# Side-chain changes in an antibody Fv modelled against a PepSY domain-containing protein

The target was a PepSY domain-containing protein from Isosphaeraceae.

Target sequence: MRRIVPLVATLALVIGCGEGREEDETVVPIDQLPPAVLKAAQEKLPGVTFDSAWKEEEDGQVAYEVRGKAKDGKIRDAKVTPDGRVLEVD

Starting Fv, numbered sequentially along each chain: VH: QVHLVQSGAEVKKPGASVKVSCKASGYTSDLATIHWVRQAPGQRLEWMGWINLFNGKTRYSQKFQDRVTITRDTSASTAYMELSSLRSEDTAVYYCALRDVVQPGTPPSIWGQGTMVTVSS VL: DIVMTQSPDSLAVSLGERATINCKSSQNLLHKRKGRNYLAWYQQKPGQPPKLLFYWASKRASGVPDRFSGSGSGTDFTLTISSLQAEDVAVYYCHQNFSKPWTFGGGTKVEIK

Co-folded model of the target and the binder:
């Protein structure tokens, strides 16, 4: 079974973010994440079922935040660059 | 350790321009930006804009948009702030400050020593 | 623009006593999704650049002594020095990095009584 993940997520569009914020953010469906982002998040947070993501930009730096629940029910996040570098996990 | 070293004090006449340099030395992450902030004598700090050192993107405060230009020289790890059409009100200490953008909502944590710019008629 | 209002403008406190500095923002600084207040505190001594004390309202920056604490959420924030030391004489600024342009409070000058 092959997954097709739309590159760039047409979700790079700014939706739901208002002017006057330090950062812009846009909701991204998990199946529209860049493949490198999802792969990196899965490798860093094994066993997490990801259910939400956001594309963010802060001071000209683009990153994705990917969120889901671990097997124990805890909410986990990973912040990942478009090319798959993991910046932060929570 | 990262250090920011700024160029020396300047005295200018109204109508002139000034260009302040800010050299970053030491290890910096790929995710660093330089912010420019000024402080007139006895006054609060005032944000002017930022540059991303690695991709060159900028944003300016609307107040300064028509007179400020922030640039970089990546080979020298240096940012520059140029303010044109100087007025006496522009007399201030000009700071560069480094922000690591890994964690969202963090302010600048490393500051240059400041550059005094005096505009006198 | 978000207006940052500090009180008091100046404060004289005896050595070893508590100093309390208040900061009010004209808009809510809490990022709801991230759960963090985009509020910082800086200390500035004469002839020196600002030194970061706190970010996210209450997160202590490296090297900041335990006698300092930051608290508050939303629009009301407090910097507290539990036992004032001579080296704490400075002007203290709150700062919002929630929206551009970033803005600072007018400062609170802390002196020894």
């Amino acid at each position: 079974m092959r997954r097709i993940v739309p590159l760039v997520a047409t979700l790079a569009l700014v939706i739901g973010c208002g002017e006057g914020r330090e950062e812009d953010e846009t909701v991204v469906p998990i199946d529209q994440l860049p493949p490198a982002v999802l792969k990196a998040a899965q490798e860093k947070l094994p066993g997490v079922t990801f259910d939400s993501a956001w594309k963010e930009e802060e001071d000209g730096q683009v990153a994705y935040e990917v969120r889901g629940k671990a097997k124990d029910g805890k909410i986990r996040d990973a912040k990942v660059t478009p090319d798959g570098r993991v910046l932060e996990v929570d | 350790q990262v250090h920011l070293v700024q160029s020396g004090a300047e005295v200018k006449k109204p109508g002139a321009s000034v260009k302040v340099s800010c050299k970053a030395s030491g290890y910096t992450s790929d995710l660093a930006t330089i912010h420019w902030v000024r402080q007139a004598p006895g006054q609060r700090l005032e944000w002017m804009g930022w540059i991303n050192l690695f991709n060159g993107k900028t944003r300016y405060s609307q107040k300064f948009q028509d007179r400020v230009t922030i640039t970089r020289d990546t080979s020298a790890s240096t940012a520059y702030m140029e303010l044109s059409s100087l007025r006496s009100e522009d007399t201030a200490v000009y700071y560069c400050a480094l922000r690591d953008v890994v964690q969202p909502g963090t302010p600048p944590s490393i500051w240059g020593q400041g550059t005094m710019v005096t505009v006198s008629s | 623009d978000i207006v940052m209002t500090q009180s008091p403008d100046s404060l004289a406190v005896s050595l070893g006593e508590r100093a309390t500095i208040n900061c009010k923002s004209s808009q809510n600084l809490l990022h709801k999704r991230k759960g963090r207040n985009y509020l910082a505190w800086y200390q500035q001594k004469p002839g020196q650049p600002p030194k970061l004390l706190f970010y996210w309202a209450s997160k202590r920056a490296s090297g900041v002594p335990d006698r300092f604490s930051g608290s508050g959420s939303g629009t009301d924030f407090t910097l507290t020095i539990s036992s004032l030391q001579a080296e704490d004489v400075a002007v203290y600024y709150c700062h919002q990095n929630f929206s551009k342009p970033w803005t600072f409070g007018g400062g609170t000058k802390v002196e020894i009584k």

All structures and all effects on binding came from computational prediction, and none was measured.

Candidate 1 introduced heavy-chain T33S + V101L. T33, in CDR-H1, had hydrogen-bonded to and rested against target D59, while V101, in CDR-H3, had touched target D59 and Q61. The modelled interface improved, and this became the running best. S33 kept the D59 contacts, and L101 lay against target E58 and D59. Heavy-chain R99 also settled against D59, although heavy-chain V102 lost a backbone hydrogen bond to target K79. A smaller hydroxyl residue beside a longer hydrophobic one may have fitted this turn better, but their contributions could not be separated.

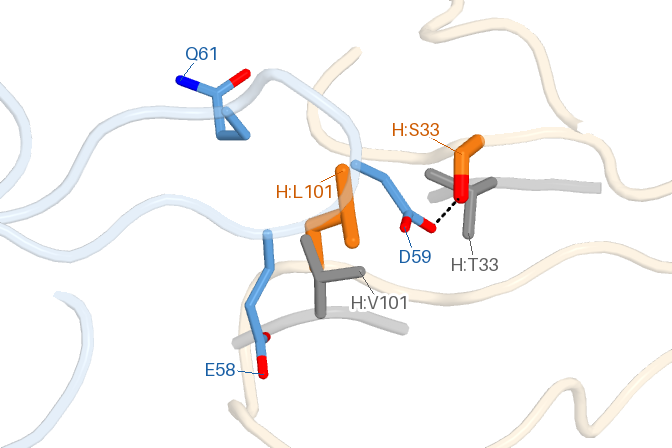
Heavy-chain T33S + V101L near target E58, D59 and Q61, with old side chains in gray, new ones in orange and target residues in blue. The close-ups each come from a single predicted structure, whose polar contacts are dashed; the text counts only contacts that most of the models share.

Candidate 2 carried light-chain L30Q + S99T. L30, in CDR-L1, had made no stable target contact, and S99, in CDR-L3, had leaned on target R21. The pair was predicted to be harmless but no better, and was not kept. Q30 stayed clear of the target and T99 still touched R21, so the interface had hardly been altered.

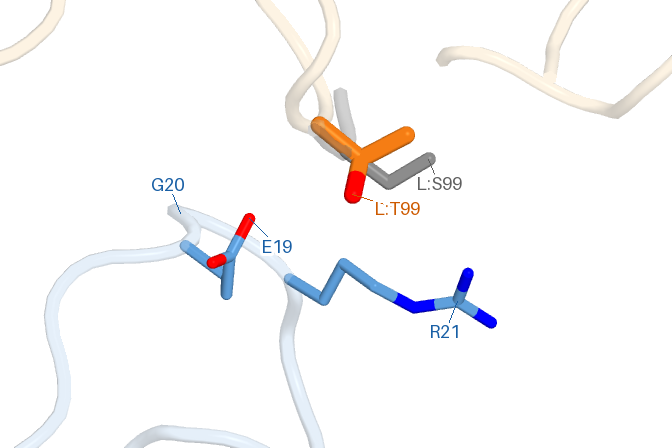
Light-chain S99T beside target E19, G20 and R21.

Candidate 3 combined heavy-chain S33M + light-chain Y38F. S33 had hydrogen-bonded to target D59, and Y38, in CDR-L1, had rested on target E23. The modelled interface deteriorated sharply, and both changes were discarded. No reliable binding arrangement emerged, so new contacts could not be assigned. Methionine is bulkier than serine and lacks its hydroxyl, which plausibly disrupted the fit at D59, though an effect of Y38F could not be excluded.

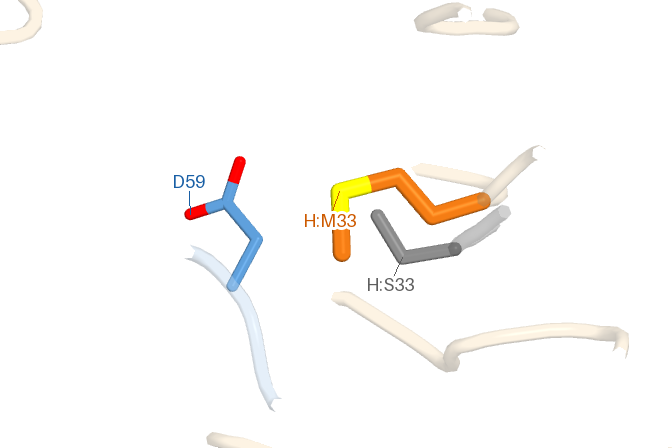
Heavy-chain S33M at target D59.

Candidate 4 contained heavy-chain N55D + light-chain H31R. N55, in CDR-H2, had hydrogen-bonded to the backbone of target G60, and H31, in CDR-L1, had touched target E22. Predicted binding was essentially unchanged, and the running best stood. D55 only grazed G60, and R31 only brushed E22 without forming a salt bridge. Neither original contact appeared essential.

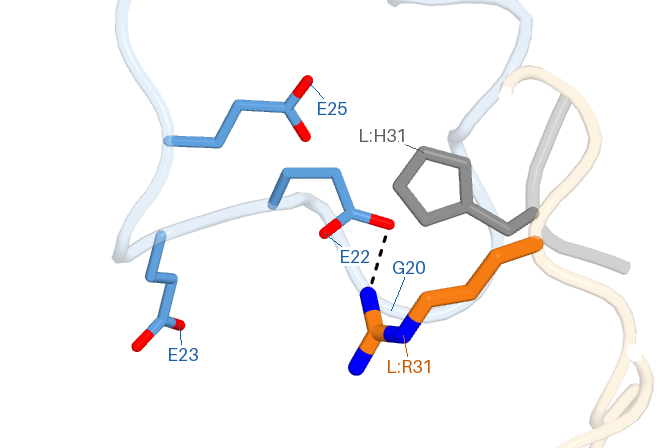
Light-chain H31R among target G20, E22, E23 and E25.

Candidate 5 paired heavy-chain K57L + light-chain S99K. K57, in CDR-H2, had lain against target G60, and S99 against target R21. The combination was computed to be neutral and was set aside. L57 preserved the G60 contact, as might be expected if the hydrocarbon part of lysine had supplied it. K99 found no lasting partner.

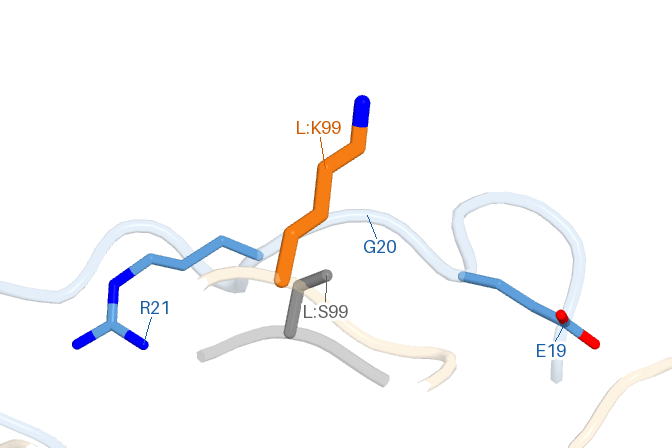
Light-chain S99K near target E19, G20 and R21.

Candidate 6 made two CDR-L1 changes, light-chain H31A + R36N. H31 had touched target E22, and R36 had formed a salt bridge with target E88. The modelled interface neither improved nor deteriorated, so the running best remained. A31 touched target E23 instead, and N36 lost hold of the target. The salt bridge therefore seemed dispensable, unless the alanine had offset its loss.

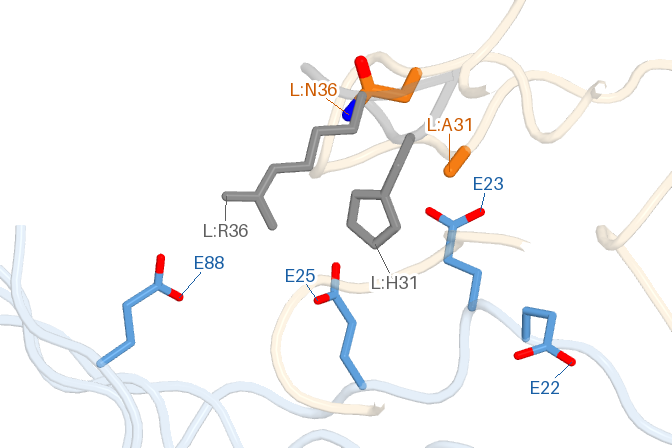
Light-chain H31A + R36N with target E22, E23, E25 and E88.

Candidate 7 had the single change heavy-chain L101D, replacing the leucine that lay against target E58 and D59. It was predicted to bind much more weakly and was rejected. D101 made no sustained contact, the Fv shifted on the target, and heavy-chain R99 no longer nestled against D59. The likely cause was the exchange of a hydrophobic surface for a carboxylate, which the neighboring acidic residues would repel.

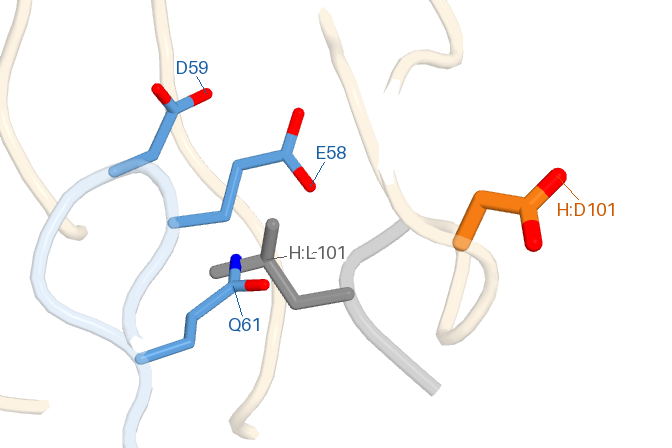
Heavy-chain L101D near target E58, D59 and Q61.

Candidate 8 introduced light-chain S99Q, where serine had touched target R21. The change was expected neither to help nor to hurt, and was not retained. Q99 merely skimmed target R21 and E22. Together with the threonine and lysine results, this suggested that the position contributed little.

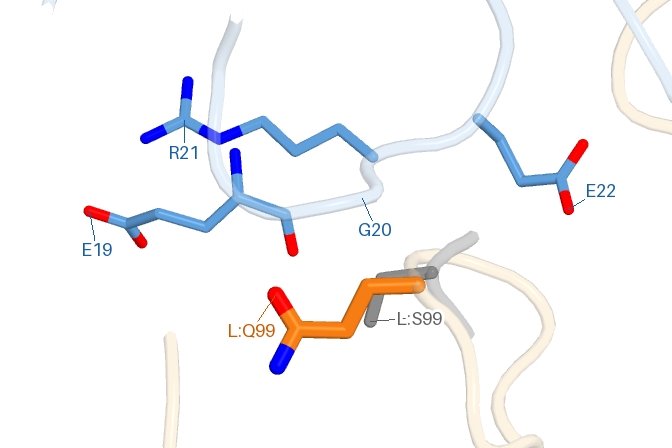
Light-chain S99Q beside target E19, G20, R21 and E22.

Candidate 9 carried light-chain F98V, at a CDR-L3 residue that had rested on target R21. Predicted binding stayed level, leaving the running best in place. V98 still touched R21, and its backbone hydrogen-bonded to that of target E22. Light-chain N28 also gained a backbone hydrogen bond to R21. The aromatic ring was apparently unnecessary, and the added contacts with this target loop brought no computed benefit.

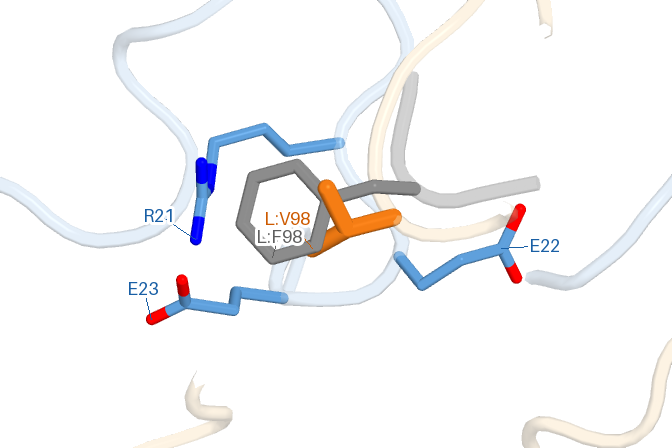
Light-chain F98V next to target R21, E22 and E23.

Candidate 10 combined heavy-chain D30P + R99D. D30, in CDR-H1, had formed a salt bridge with target R85, while R99, in CDR-H3, had formed salt bridges with target E58 and D59. The pair was computed to be unfavorable and was dropped. P30 touched R85 without pairing with its charge, and D99 put a negative charge close to E58 and D59. Turning attraction into repulsion was probably the larger cost, but neither change was examined alone.

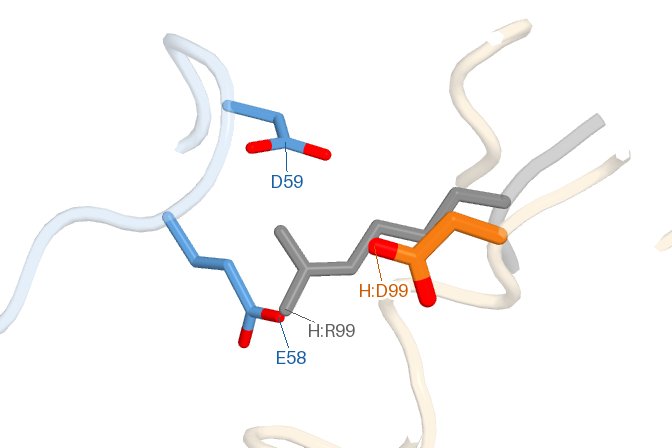
Heavy-chain R99D facing target E58 and D59.

Candidate 11 contained heavy-chain L31D + light-chain S99K. L31, in CDR-H1, had lain against target Q61 and R85, and S99 against target R21. The modelled interface was about as good as before, and the changes were not adopted. D31 hydrogen-bonded to Q61 and formed a salt bridge with R85, while K99 scarcely reached R21. Heavy-chain D30 lost its own bridge to R85, so one aspartate seemed simply to have taken over from another.

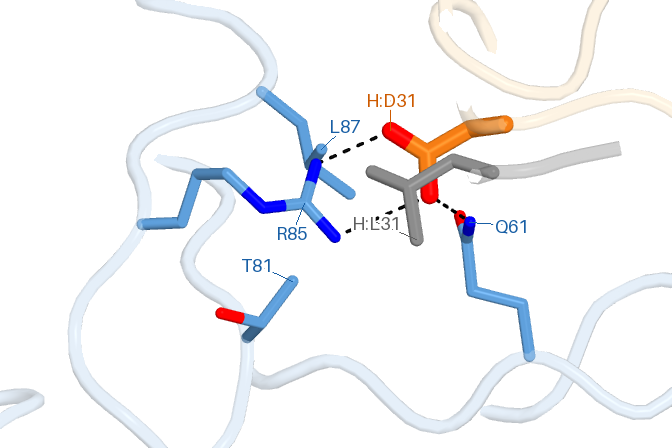
Heavy-chain L31D among target Q61, T81, R85 and L87.

Candidate 12 paired heavy-chain S33N + light-chain R36K. S33 had hydrogen-bonded to target D59, and R36 had formed a salt bridge with target E88. The combination was predicted to be very harmful, and the running best was kept. N33 hydrogen-bonded to both the side chain and backbone of D59, but heavy-chain R99 no longer lay snugly against that residue. K36 had no stable contact. Because losing the E88 bridge had been tolerated in candidate 6, suspicion fell on S33N. Like methionine, asparagine may have been too large for the site.

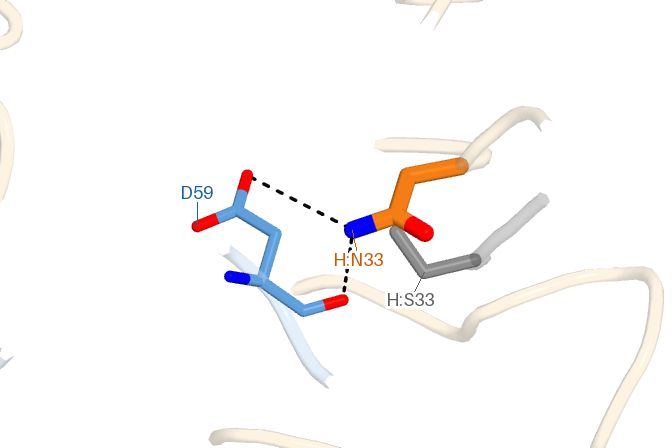
Heavy-chain S33N at target D59.

Candidate 13 made the single change light-chain Y38R, where tyrosine had rested on target E23. It was computed to have no appreciable effect and was not carried forward. R38 formed a salt bridge with target E58, and the Fv moved on the target. The new bridge may only have made up for the lost E23 contact and the rearrangement. This tolerance also made S33M the likelier source of trouble in candidate 3.

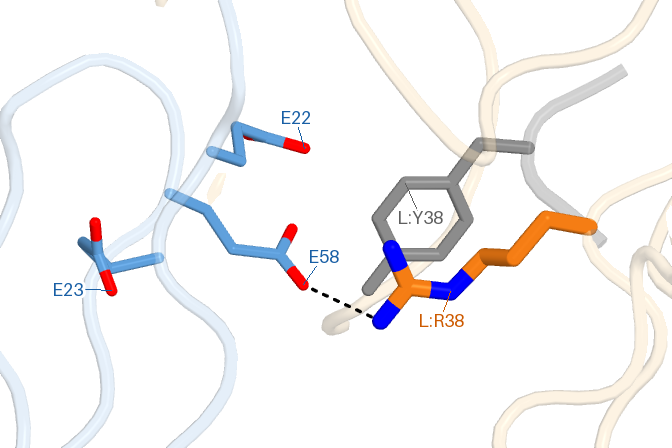
Light-chain Y38R with target E22, E23 and E58.

Candidate 14 introduced heavy-chain P104Y, at a CDR-H3 proline that had touched target K79. It was predicted to bind more tightly and became the running best. Y104 lay against target E56 and K79, both on strands, and hydrogen-bonded to E56. The backbones of heavy-chain L101 and V102 gained hydrogen bonds to K79, and light-chain K34 was no longer close to that like charge. Tyrosine probably suited the site because its ring could cover the hydrocarbon parts of charged side chains while its hydroxyl reached a carboxylate. Removing proline may also have let the loop settle.

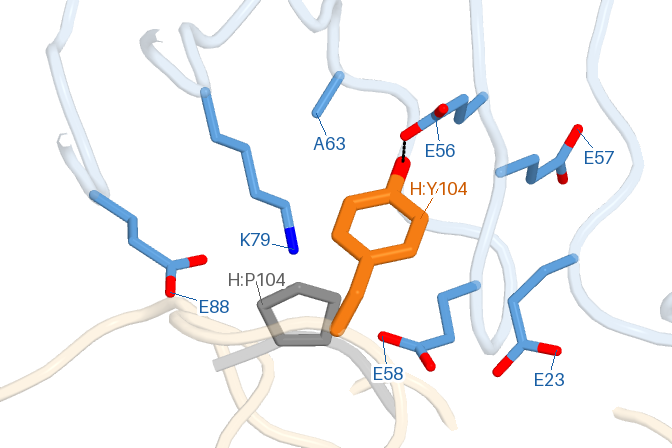
Heavy-chain P104Y surrounded by target E23, E56, E57, E58, A63, K79 and E88.

Candidate 15 combined heavy-chain Q103R + light-chain K34H. Q103, in CDR-H3, had touched and hydrogen-bonded to target E88, and K34, in CDR-L1, had formed salt bridges with target E56 and E65. The modelled interface improved, and both changes were kept. R103 rested on E88 without a salt bridge, while H34 held E56 and E65 through hydrogen bonds. An unfavorable approach between light-chain R33 and target R67 disappeared. Relief of that repulsion may have helped, but the contacts did not clearly explain the gain, and neither change could be credited alone.

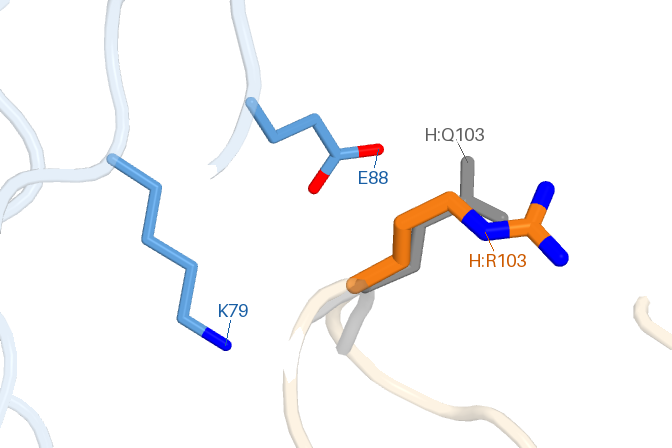
Heavy-chain Q103R near target K79 and E88.

Candidate 15 was the best design overall, carrying heavy-chain T33S + V101L + Q103R + P104Y and light-chain K34H. Its interface was modelled with confidence, and it was predicted to bind far more tightly than the starting Fv.

Final sequence: VH: QVHLVQSGAEVKKPGASVKVSCKASGYTSDLASIHWVRQAPGQRLEWMGWINLFNGKTRYSQKFQDRVTITRDTSASTAYMELSSLRSEDTAVYYCALRDLVRYGTPPSIWGQGTMVTVSS VL: DIVMTQSPDSLAVSLGERATINCKSSQNLLHKRHGRNYLAWYQQKPGQPPKLLFYWASKRASGVPDRFSGSGSGTDFTLTISSLQAEDVAVYYCHQNFSKPWTFGGGTKVEIK

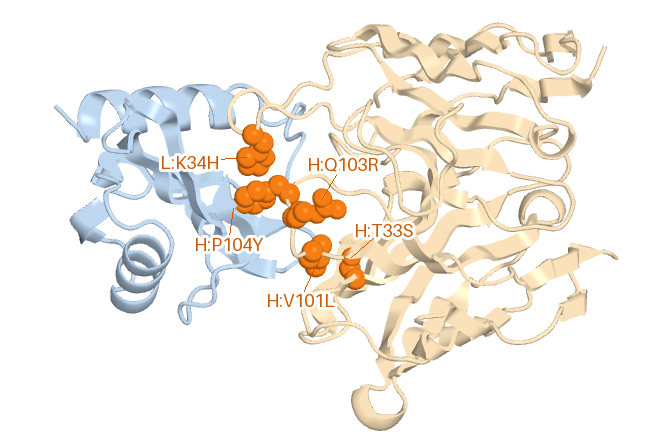
The whole final complex, with the target in pale blue, the Fv in pale orange and side chains differing from the start as orange spheres.

Overall, the predictions favored a close fit around the acidic turn at target E58 and D59. This called for a small hydroxyl residue at heavy-chain 33, a positive charge at heavy-chain 99 and a hydrophobic residue such as leucine at heavy-chain 101, with heavy-chain H35, W50 and N52 also contacting D59. On the adjoining strands, they favored tyrosine at heavy-chain 104 against target E56 and K79, and the pairing of heavy-chain R103 with light-chain H34. Light-chain R33 bridged target E25, E56 and E65 in both the starting and final models, but was never varied. Changes at light-chain 31, 98 and 99, facing the target loop from E19 to E23, made little predicted difference, and new salt bridges were no guarantee of a gain. The features to avoid, on this computed evidence, were larger side chains at heavy-chain 33 and negative charge at heavy-chain 101 and probably 99.